Nanobody variants against a GIY-YIG domain-containing protein

The target is a GIY-YIG domain-containing protein, with this sequence: MNYTYILRCRDGSLYTGWTNNLEKRLACHNEGKGAKYTRARRPVELAYYETFQTKEEAMRREWEIKRMTRAGKILLIEKQWKSGKK

The starting nanobody, numbered sequentially like the target, is: EVQLVESGGGVVQPGRSLRLSCAASGFTLSYFSMHWVRQAPGKGLEWIGNIRASGSTNYNPSLKSLVTISRDDSTNTLYLQMNSLRAEDTAIYYCARSLFAYPTYEYLNFLDSWGKGTLVTVSS

Folding the sequences together gives this model.
């Protein structure tokens, strides 16, 4: 499976990425090996993810989310949180 | 391999305090959201609280004054401090991990790794 994800950083900022392994990627970010942006803002937390069959779909979705405003990203996070509230 | 092993359970008198430990192996527990959950005899699972990678804690409102969750990153160990124990606190206590930072008090299904549990019996 492939994933598009949003991390919430220590300072409250949001980082978007994609991966084929969420656990490994989250650990990589918190080790300081993920990205320059997140390294400076550790620890980071997984706030949102979407699942895709192909990496091309996950990469396309990552690009789309990166172009959203912060408010748009927050709406995605909140919508997923509400739908998982069962 | 991800493993969680709880310890520190046993028989304690009402009014006493008890600290439970959860030793994690196969992952760095401070990178994830770590949770305590309990199950009293004949009851469903009850979420106690979590500690997030940030160090921020959240607690079940009904237990908030009685419990404290902490961790020691140098030993990769999660703790649950329980104070003023009552008979109704008798339960099997589990530690569990979530990849997702989502508050799980309404959704225990997001907990992807669980320990075997440790029994706490509060009895006179």
């Amino acid at each position: 499976m492939n994933y598009t994800y949003i991390l919430r950083c220590r300072d409250g900022s949001l980082y978007t990425g994609w991966t084929n392994n969420l656990e490994k990627r989250l650990a990589c970010h918190n080790e300081g090996k993920g990205a320059k942006y997140t390294r400076a803002r550790r620890p980071v937390e997984l706030a949102y993810y979407e699942t895709f069959q192909t990496k091309e779909e996950a990469m396309r979705r990552e690009w789309e989310i990166k172009r959203m405003t912060r408010a748009g990203k927050i709406l995605l996070i909140e919508k997923q949180w509400k739908s998982g509230k069962k | 391999e991800v493993q969680l092993v709880e310890s520190g359970g046993g028989v304690v008198q009402p009014g006493r305090s008890l600290r439970l430990s959860c030793a994690a192996s196969g992952f760095t527990l401070s990178y994830f959201s770590m949770h305590w959950v309990r199950q009293a005899p004949g009851k469903g699972l009850e979420w106690i609280g979590n500690i997030r990678a940030s160090g921020s804690t959240n607690y079940n409102p009904s237990l908030k004054s009685l419990v404290t969750i902490s961790r020691d990153d140098s030993t990769n160990t999660l703790y649950l401090q329980m104070n003023s124990l009552r008979a109704e606190d008798t339960a099997i206590y589990y530690c569990a991990r979530s990849l997702f930072a989502y508050p799980t008090y309404e959704y225990l299904n997001f907990l992807d790794s669980w320990g075997k549990g440790t029994l706490v019996t509060v009895s006179s």

All structures here are predicted, and the binding outcomes are computed from them rather than measured.

The starting nanobody is the first template. If Phe27 to His, Arg97 to Tyr, Leu99 to Phe and Tyr102 to Leu are introduced together, predicted binding is severely impaired. In the template's CDR3, Arg97 forms a salt bridge with target Glu23, Leu99 rests on target Leu22 and Glu23, and Tyr102 lies against target Trp81. The variant cannot be placed reliably on the target, so contacts cannot explain the loss, and the template stays.

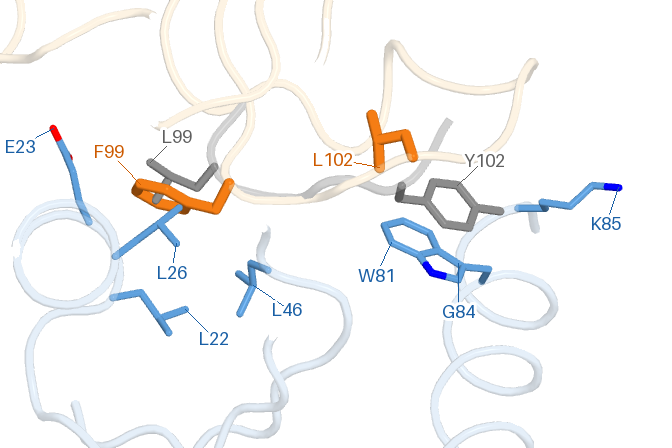
Leu99 to Phe and Tyr102 to Leu near target Leu22, Glu23 and Trp81, with old side chains gray, new ones orange and target residues blue. Each close-up shows one of several predicted models, with close polar atoms joined by dashes; the discussion ignores those that don't recur across predictions.

When Ala101 to Ser is introduced into CDR3, predicted binding improves. Alanine already touches target Glu45 and makes a backbone-to-backbone hydrogen bond with target Leu46. Serine keeps these contacts and adds a hydrogen bond to Glu45 and a backbone hydrogen bond with target Arg8. A small polar residue probably suits this charged spot better than a methyl group does. This variant becomes the template.

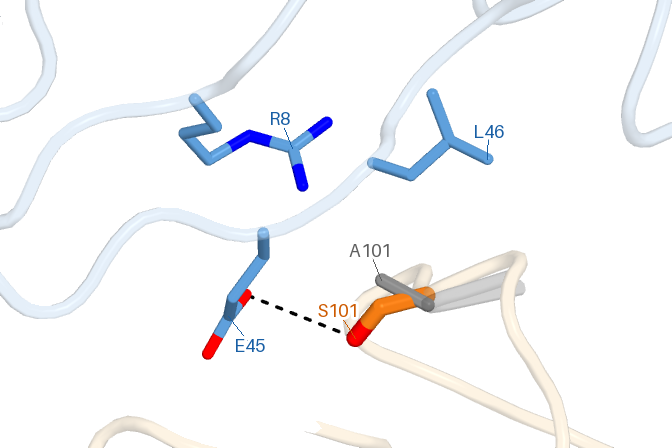
Ala101 to Ser, with target Arg8, Glu45 and Leu46.

For Arg52 to Tyr, Arg97 to Lys, Tyr102 to Asn and Tyr107 to Glu together, the computed effect on binding is strongly unfavorable. In the template, Arg52 and Arg97 pair with target Glu45 and Glu23 respectively, while Tyr102 and Tyr107 lean on target Trp81. Disturbing charge pairs and aromatic packing at once may be too much, but there is no dependable model of the new complex to check. The set is dropped.

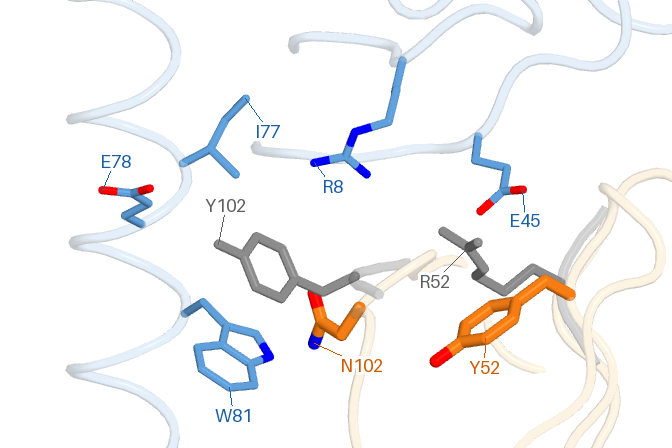
Tyr102 to Asn and Arg52 to Tyr, with target Arg8, Glu45, Ile77 and Trp81.

Introduced together, Phe27 to His, Phe100 to Leu, Tyr107 to Ser and Asn109 to Gln give a higher predicted affinity. Phe100 sits on Ala47 and Tyr48 of a target strand, whereas Leu100 meets Leu46, Tyr48 and Tyr49. Ser107 trades the tyrosine's packing on target Trp81, Gly84 and Lys85 for a hydrogen bond to the Gly84 backbone. His27 and Gln109 keep their predecessors' contacts. The branched leucine may fit the strand better, though no single substitution can take the credit. All four enter the template.

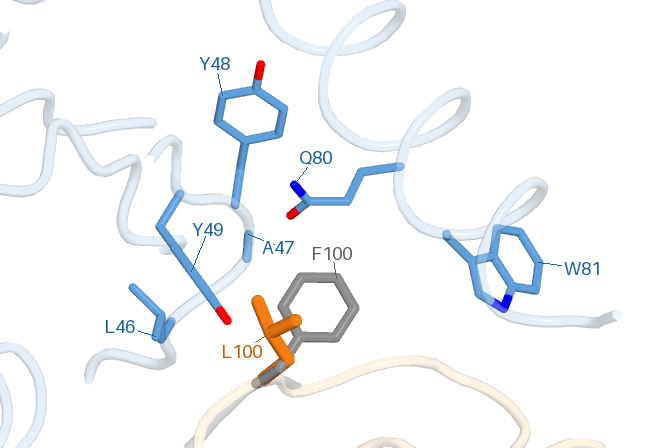
Phe100 to Leu, with target Leu46, Ala47, Tyr48 and Tyr49.

With His27 to Phe, a reversion in CDR1, predicted binding holds. Either ring only grazes target Glu23, which probably explains the indifference. Elsewhere, binder Ser101 gains a backbone hydrogen bond with target Arg8, while binder Ser54 loses its own with target Glu45. The template keeps His27.

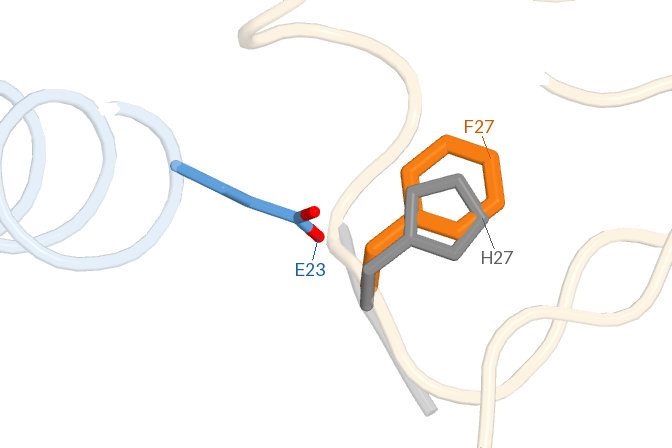
His27 to Phe, beside target Glu23.

If Ala53 to Ile is introduced into CDR2, binding is expected to be impaired. Alanine lightly brushes target Pro43, Val44 and Glu45. Isoleucine presses against Pro43 and Glu45, but the neighboring binder Ser54 loses its hydrogen bonds to Glu45. The added bulk seems to buy packing at the cost of a close polar fit, and Ala53 is retained.

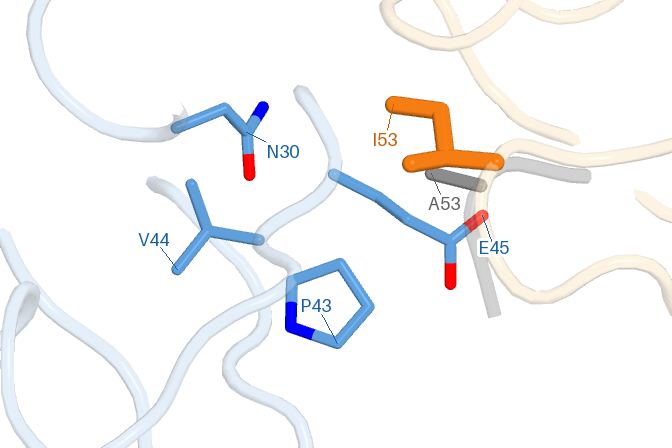
Ala53 to Ile, with target Asn30, Pro43, Val44 and Glu45.

When Phe32 to Val, Leu99 to Tyr, Glu106 to Pro and Ser107 to Thr are combined, modelled binding is greatly weakened. Phe32 lies against Glu23 and Leu26 on a target helix, while the shorter valine hardly reaches Leu26. Tyr99 adds a hydrogen bond to Glu23 and contact with Leu26, Thr107 adds packing on target Gly84 and Lys85, and Pro106 skims target Trp81. Binder Ser54 loses its hydrogen bonds to target Glu45. The lost contacts, or a CDR3 constrained by proline, may outweigh the gains. The template is unchanged.

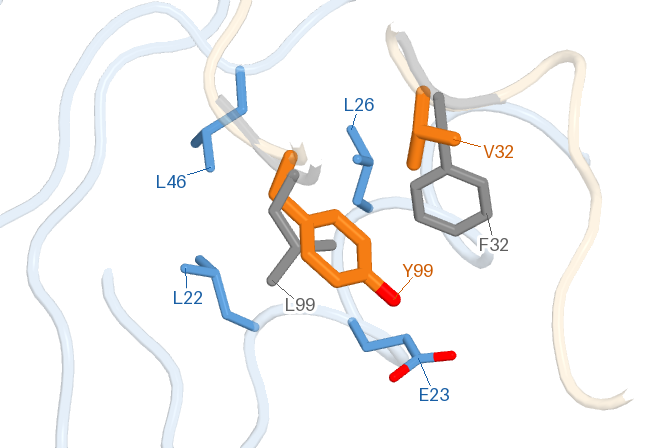
Leu99 to Tyr and Phe32 to Val, with target Leu22, Glu23, Leu26 and Leu46.

For Ser107 to Met, the predicted effect on binding is neutral. The serine's hydrogen bond to the backbone of target Gly84 disappears, and methionine finds no lasting contact in its place. That bond appears to be worth little, perhaps because water can replace it. Ser107 stays in the template.

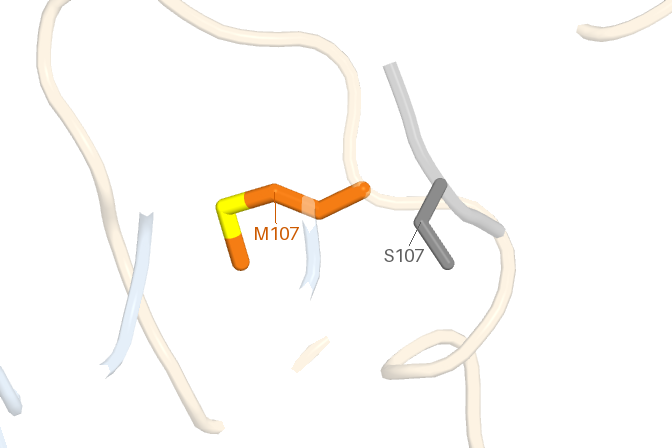
Ser107 to Met, with the old binder laid onto the new pose and no target residue near enough to draw.

Introduced into CDR3, Tyr102 to Arg leaves the computed affinity about the same. Arginine rests on target Trp81 as tyrosine does, and adds a salt bridge with target Glu78. Its long chain and flat guanidinium group can plausibly stand in for a ring against tryptophan, while the new charge pair brings no evident net gain. The template keeps Tyr102.

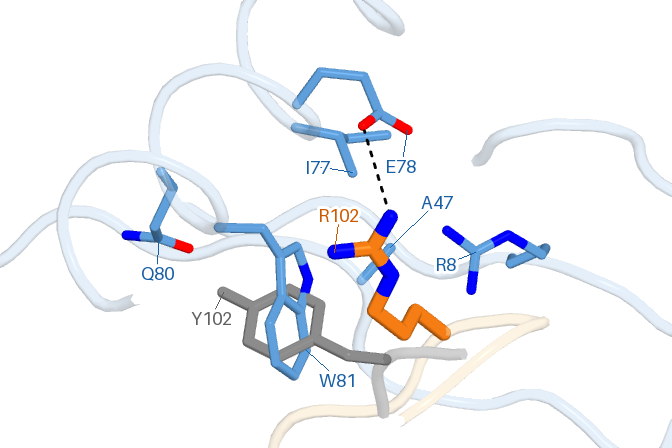
Tyr102 to Arg, with target Ile77, Glu78, Gln80 and Trp81.

With Arg52 to Asn in CDR2, modelled binding holds. Asparagine still touches target Glu45 but cannot form the arginine's salt bridge. Binder Ser101 also loses its hydrogen bond to Glu45, and binder Tyr102 gains contact with target Gln80. Neither lost interaction seems essential, though the new contact may compensate. Arg52 remains in the template.

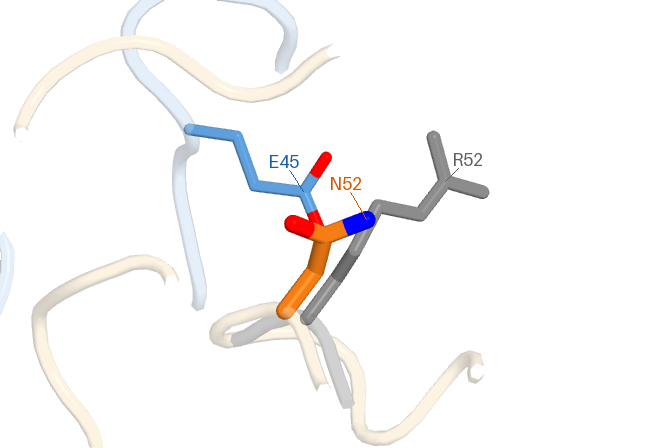
Arg52 to Asn, beside target Glu45.

If Tyr31 to His, Leu100 to Gly, Tyr102 to Gly and Ser107 to Leu are made together, the prediction is a large loss of binding. His31 keeps the tyrosine's contact with target Asn30 and Glu31 but not Ala27. The glycines give up most of the packing on target Leu46, Tyr48, Tyr49 and Trp81, and binder Ser54 loses its hydrogen bonds to target Glu45. Leu107 does settle against target Trp81, Gly84 and Lys85. Stripping large side chains from CDR3 is a likely cause, though this variant does not isolate it. None of the four is kept.

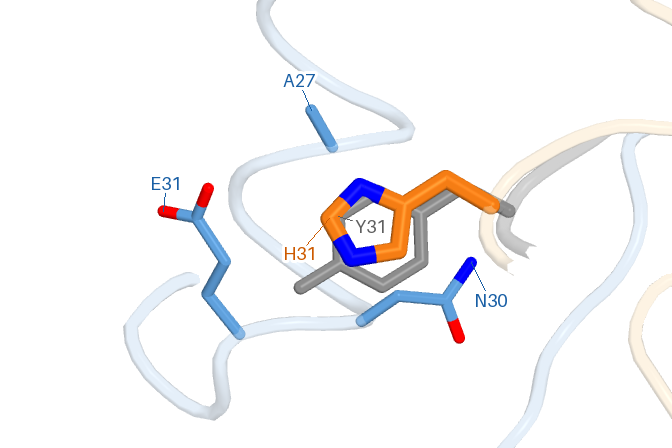
Tyr31 to His, with target Ala27, Asn30 and Glu31.

When Ser107 to Asp is introduced, predicted binding improves. Where serine has just a hydrogen bond to the backbone of target Gly84, aspartate sits against that residue and bonds with it backbone to backbone. Binder Tyr102 also gains a hydrogen bond to the backbone of target Ala47, as does binder Thr104 to target Trp81. The benefit may come from a better seating of CDR3 as a whole. A negative charge could also suit the nearby target Lys85 and Lys86, although no salt bridge appears. This variant becomes the template.

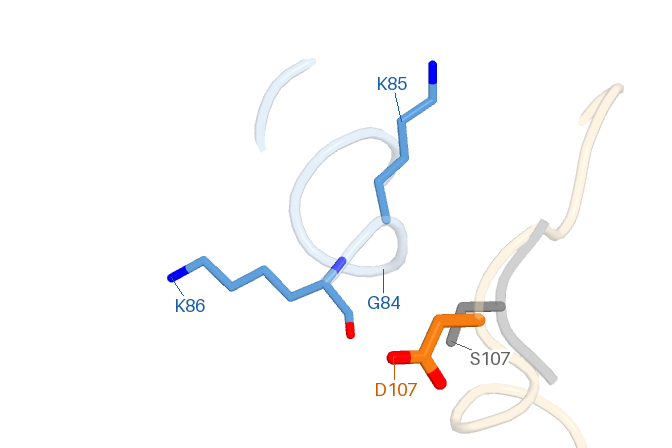
Ser107 to Asp, with target Gly84, Lys85 and Lys86.

For Arg97 to Tyr alone, the computed effect on binding is strongly unfavorable. Tyrosine still touches target Glu23, but a hydrogen bond replaces the salt bridge. Further along CDR3, Leu100 loses contact with target Ala47, Tyr102 loses its hydrogen bond to that residue, and Thr104 loses its backbone hydrogen bond with target Trp81. The charge pair appears to anchor the loop in a way that a neutral donor does not. Arg97 stays.

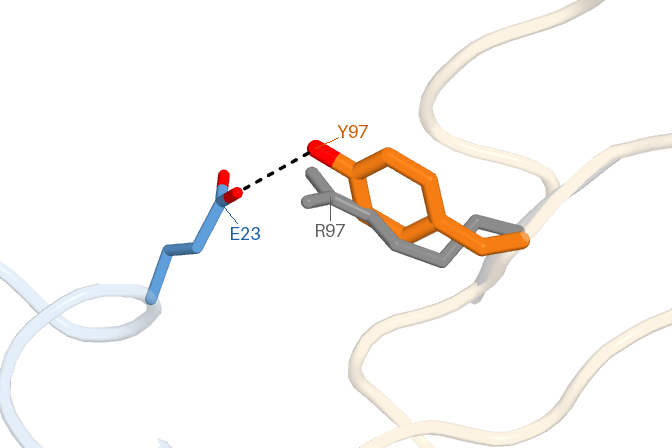
Arg97 to Tyr, beside target Glu23.

Introduced on its own, Tyr102 to Gly gives a much lower predicted affinity. In this template the tyrosine lies against target Ala47 and Trp81 and forms hydrogen bonds with target Gln80 and the Ala47 backbone. Glycine retains only a faint touch on Trp81 and may also loosen the loop. Since arginine is tolerated in the previous template, the position seems to need a large side chain that can cover the tryptophan. Tyr102 is retained.

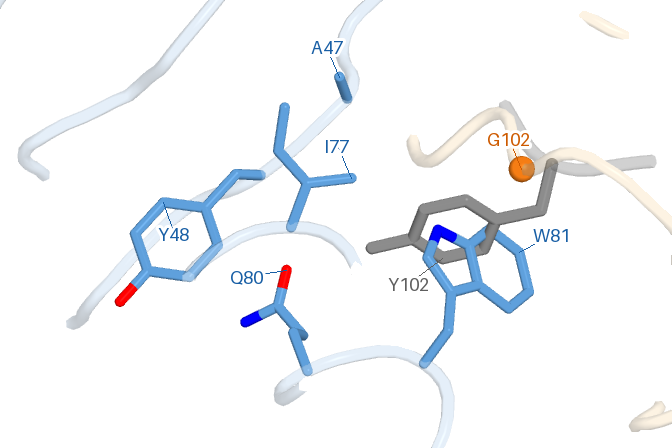
Tyr102 to Gly, with target Ala47, Gln80 and Trp81.

With Arg97 to Asp, modelled binding worsens sharply. The salt bridge and packing with target Glu23 vanish, and aspartate makes no stable contact with the target. Binder Arg52 also loses its packing on target Glu45, and binder Thr104 a hydrogen bond to target Trp81. A short acidic side chain is probably both out of reach of Glu23 and repelled by it. The template is unchanged.

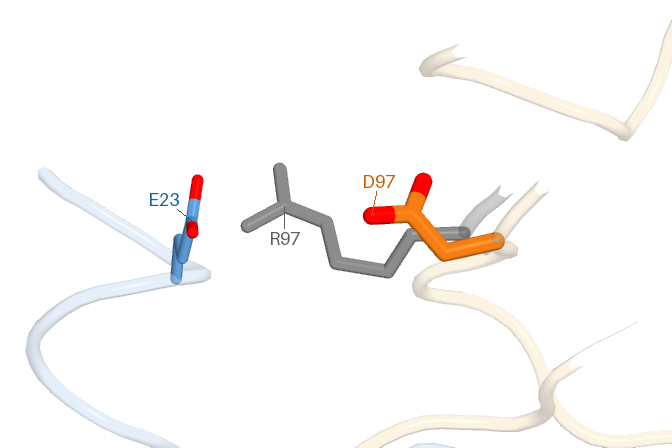
Arg97 to Asp, beside target Glu23.

If the binder receives Tyr31 to Glu, Ser54 to Asn, Ser101 to His and Asp107 to Trp, binding is expected to be severely impaired. In the template, Tyr31 rests on target Ala27, Asn30 and Glu31, the serines form hydrogen bonds with target Glu45, and Asp107 meets target Gly84. An acid facing target Glu31 and larger residues at close contacts could each hurt, but the variant yields no trustworthy bound structure, so these remain guesses. The set is not carried forward.

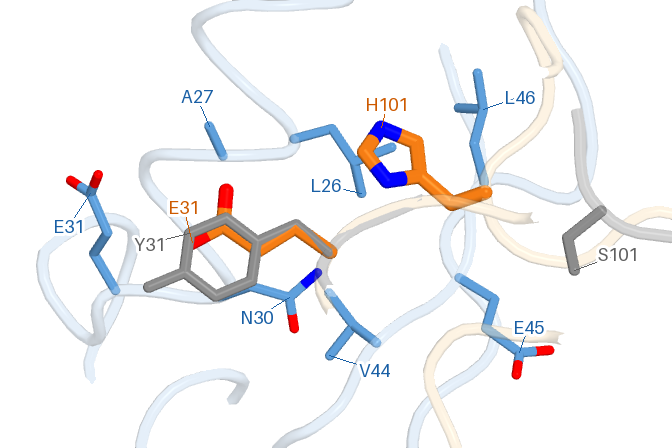
Ser101 to His and Tyr31 to Glu, with the variant laid onto the earlier design's pose near target Ala27, Asn30, Glu31, Glu45 and Leu46.

The best design overall is the template carrying Phe27 to His, Phe100 to Leu, Ala101 to Ser, Tyr107 to Asp and Asn109 to Gln. It is predicted to bind far better than the start, and its interface is modelled with confidence. Its sequence is: EVQLVESGGGVVQPGRSLRLSCAASGHTLSYFSMHWVRQAPGKGLEWIGNIRASGSTNYNPSLKSLVTISRDDSTNTLYLQMNSLRAEDTAIYYCARSLLSYPTYEDLQFLDSWGKGTLVTVSS

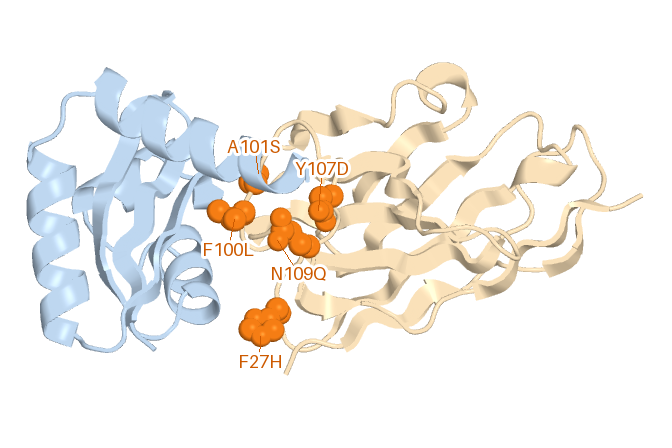
The whole final complex, with the target pale blue, the binder pale orange and side chains that differ from the start as orange spheres.

Against this target, the predictions favor an interface carried mainly by CDR3. The clearest needs are Arg97, whose positive charge pairs with target Glu23, and a large side chain at binder position 102 against target Trp81, with tyrosine and arginine comparable where tested. Serine is preferred to alanine at 101, beside target Glu45 and Leu46, and aspartate to serine at 107, beside target Gly84. Leu100 on the target strand, and the aromatic Tyr31 and Phe32 on the target helix, also look useful, but are varied only alongside other substitutions.

Binder positions 27 and 52 tolerate the single substitutions tried. The predictions argue against neutralizing or reversing the charge at 97, removing the side chain at 102, and adding bulk at 53 that costs binder Ser54 its hydrogen bonds to target Glu45.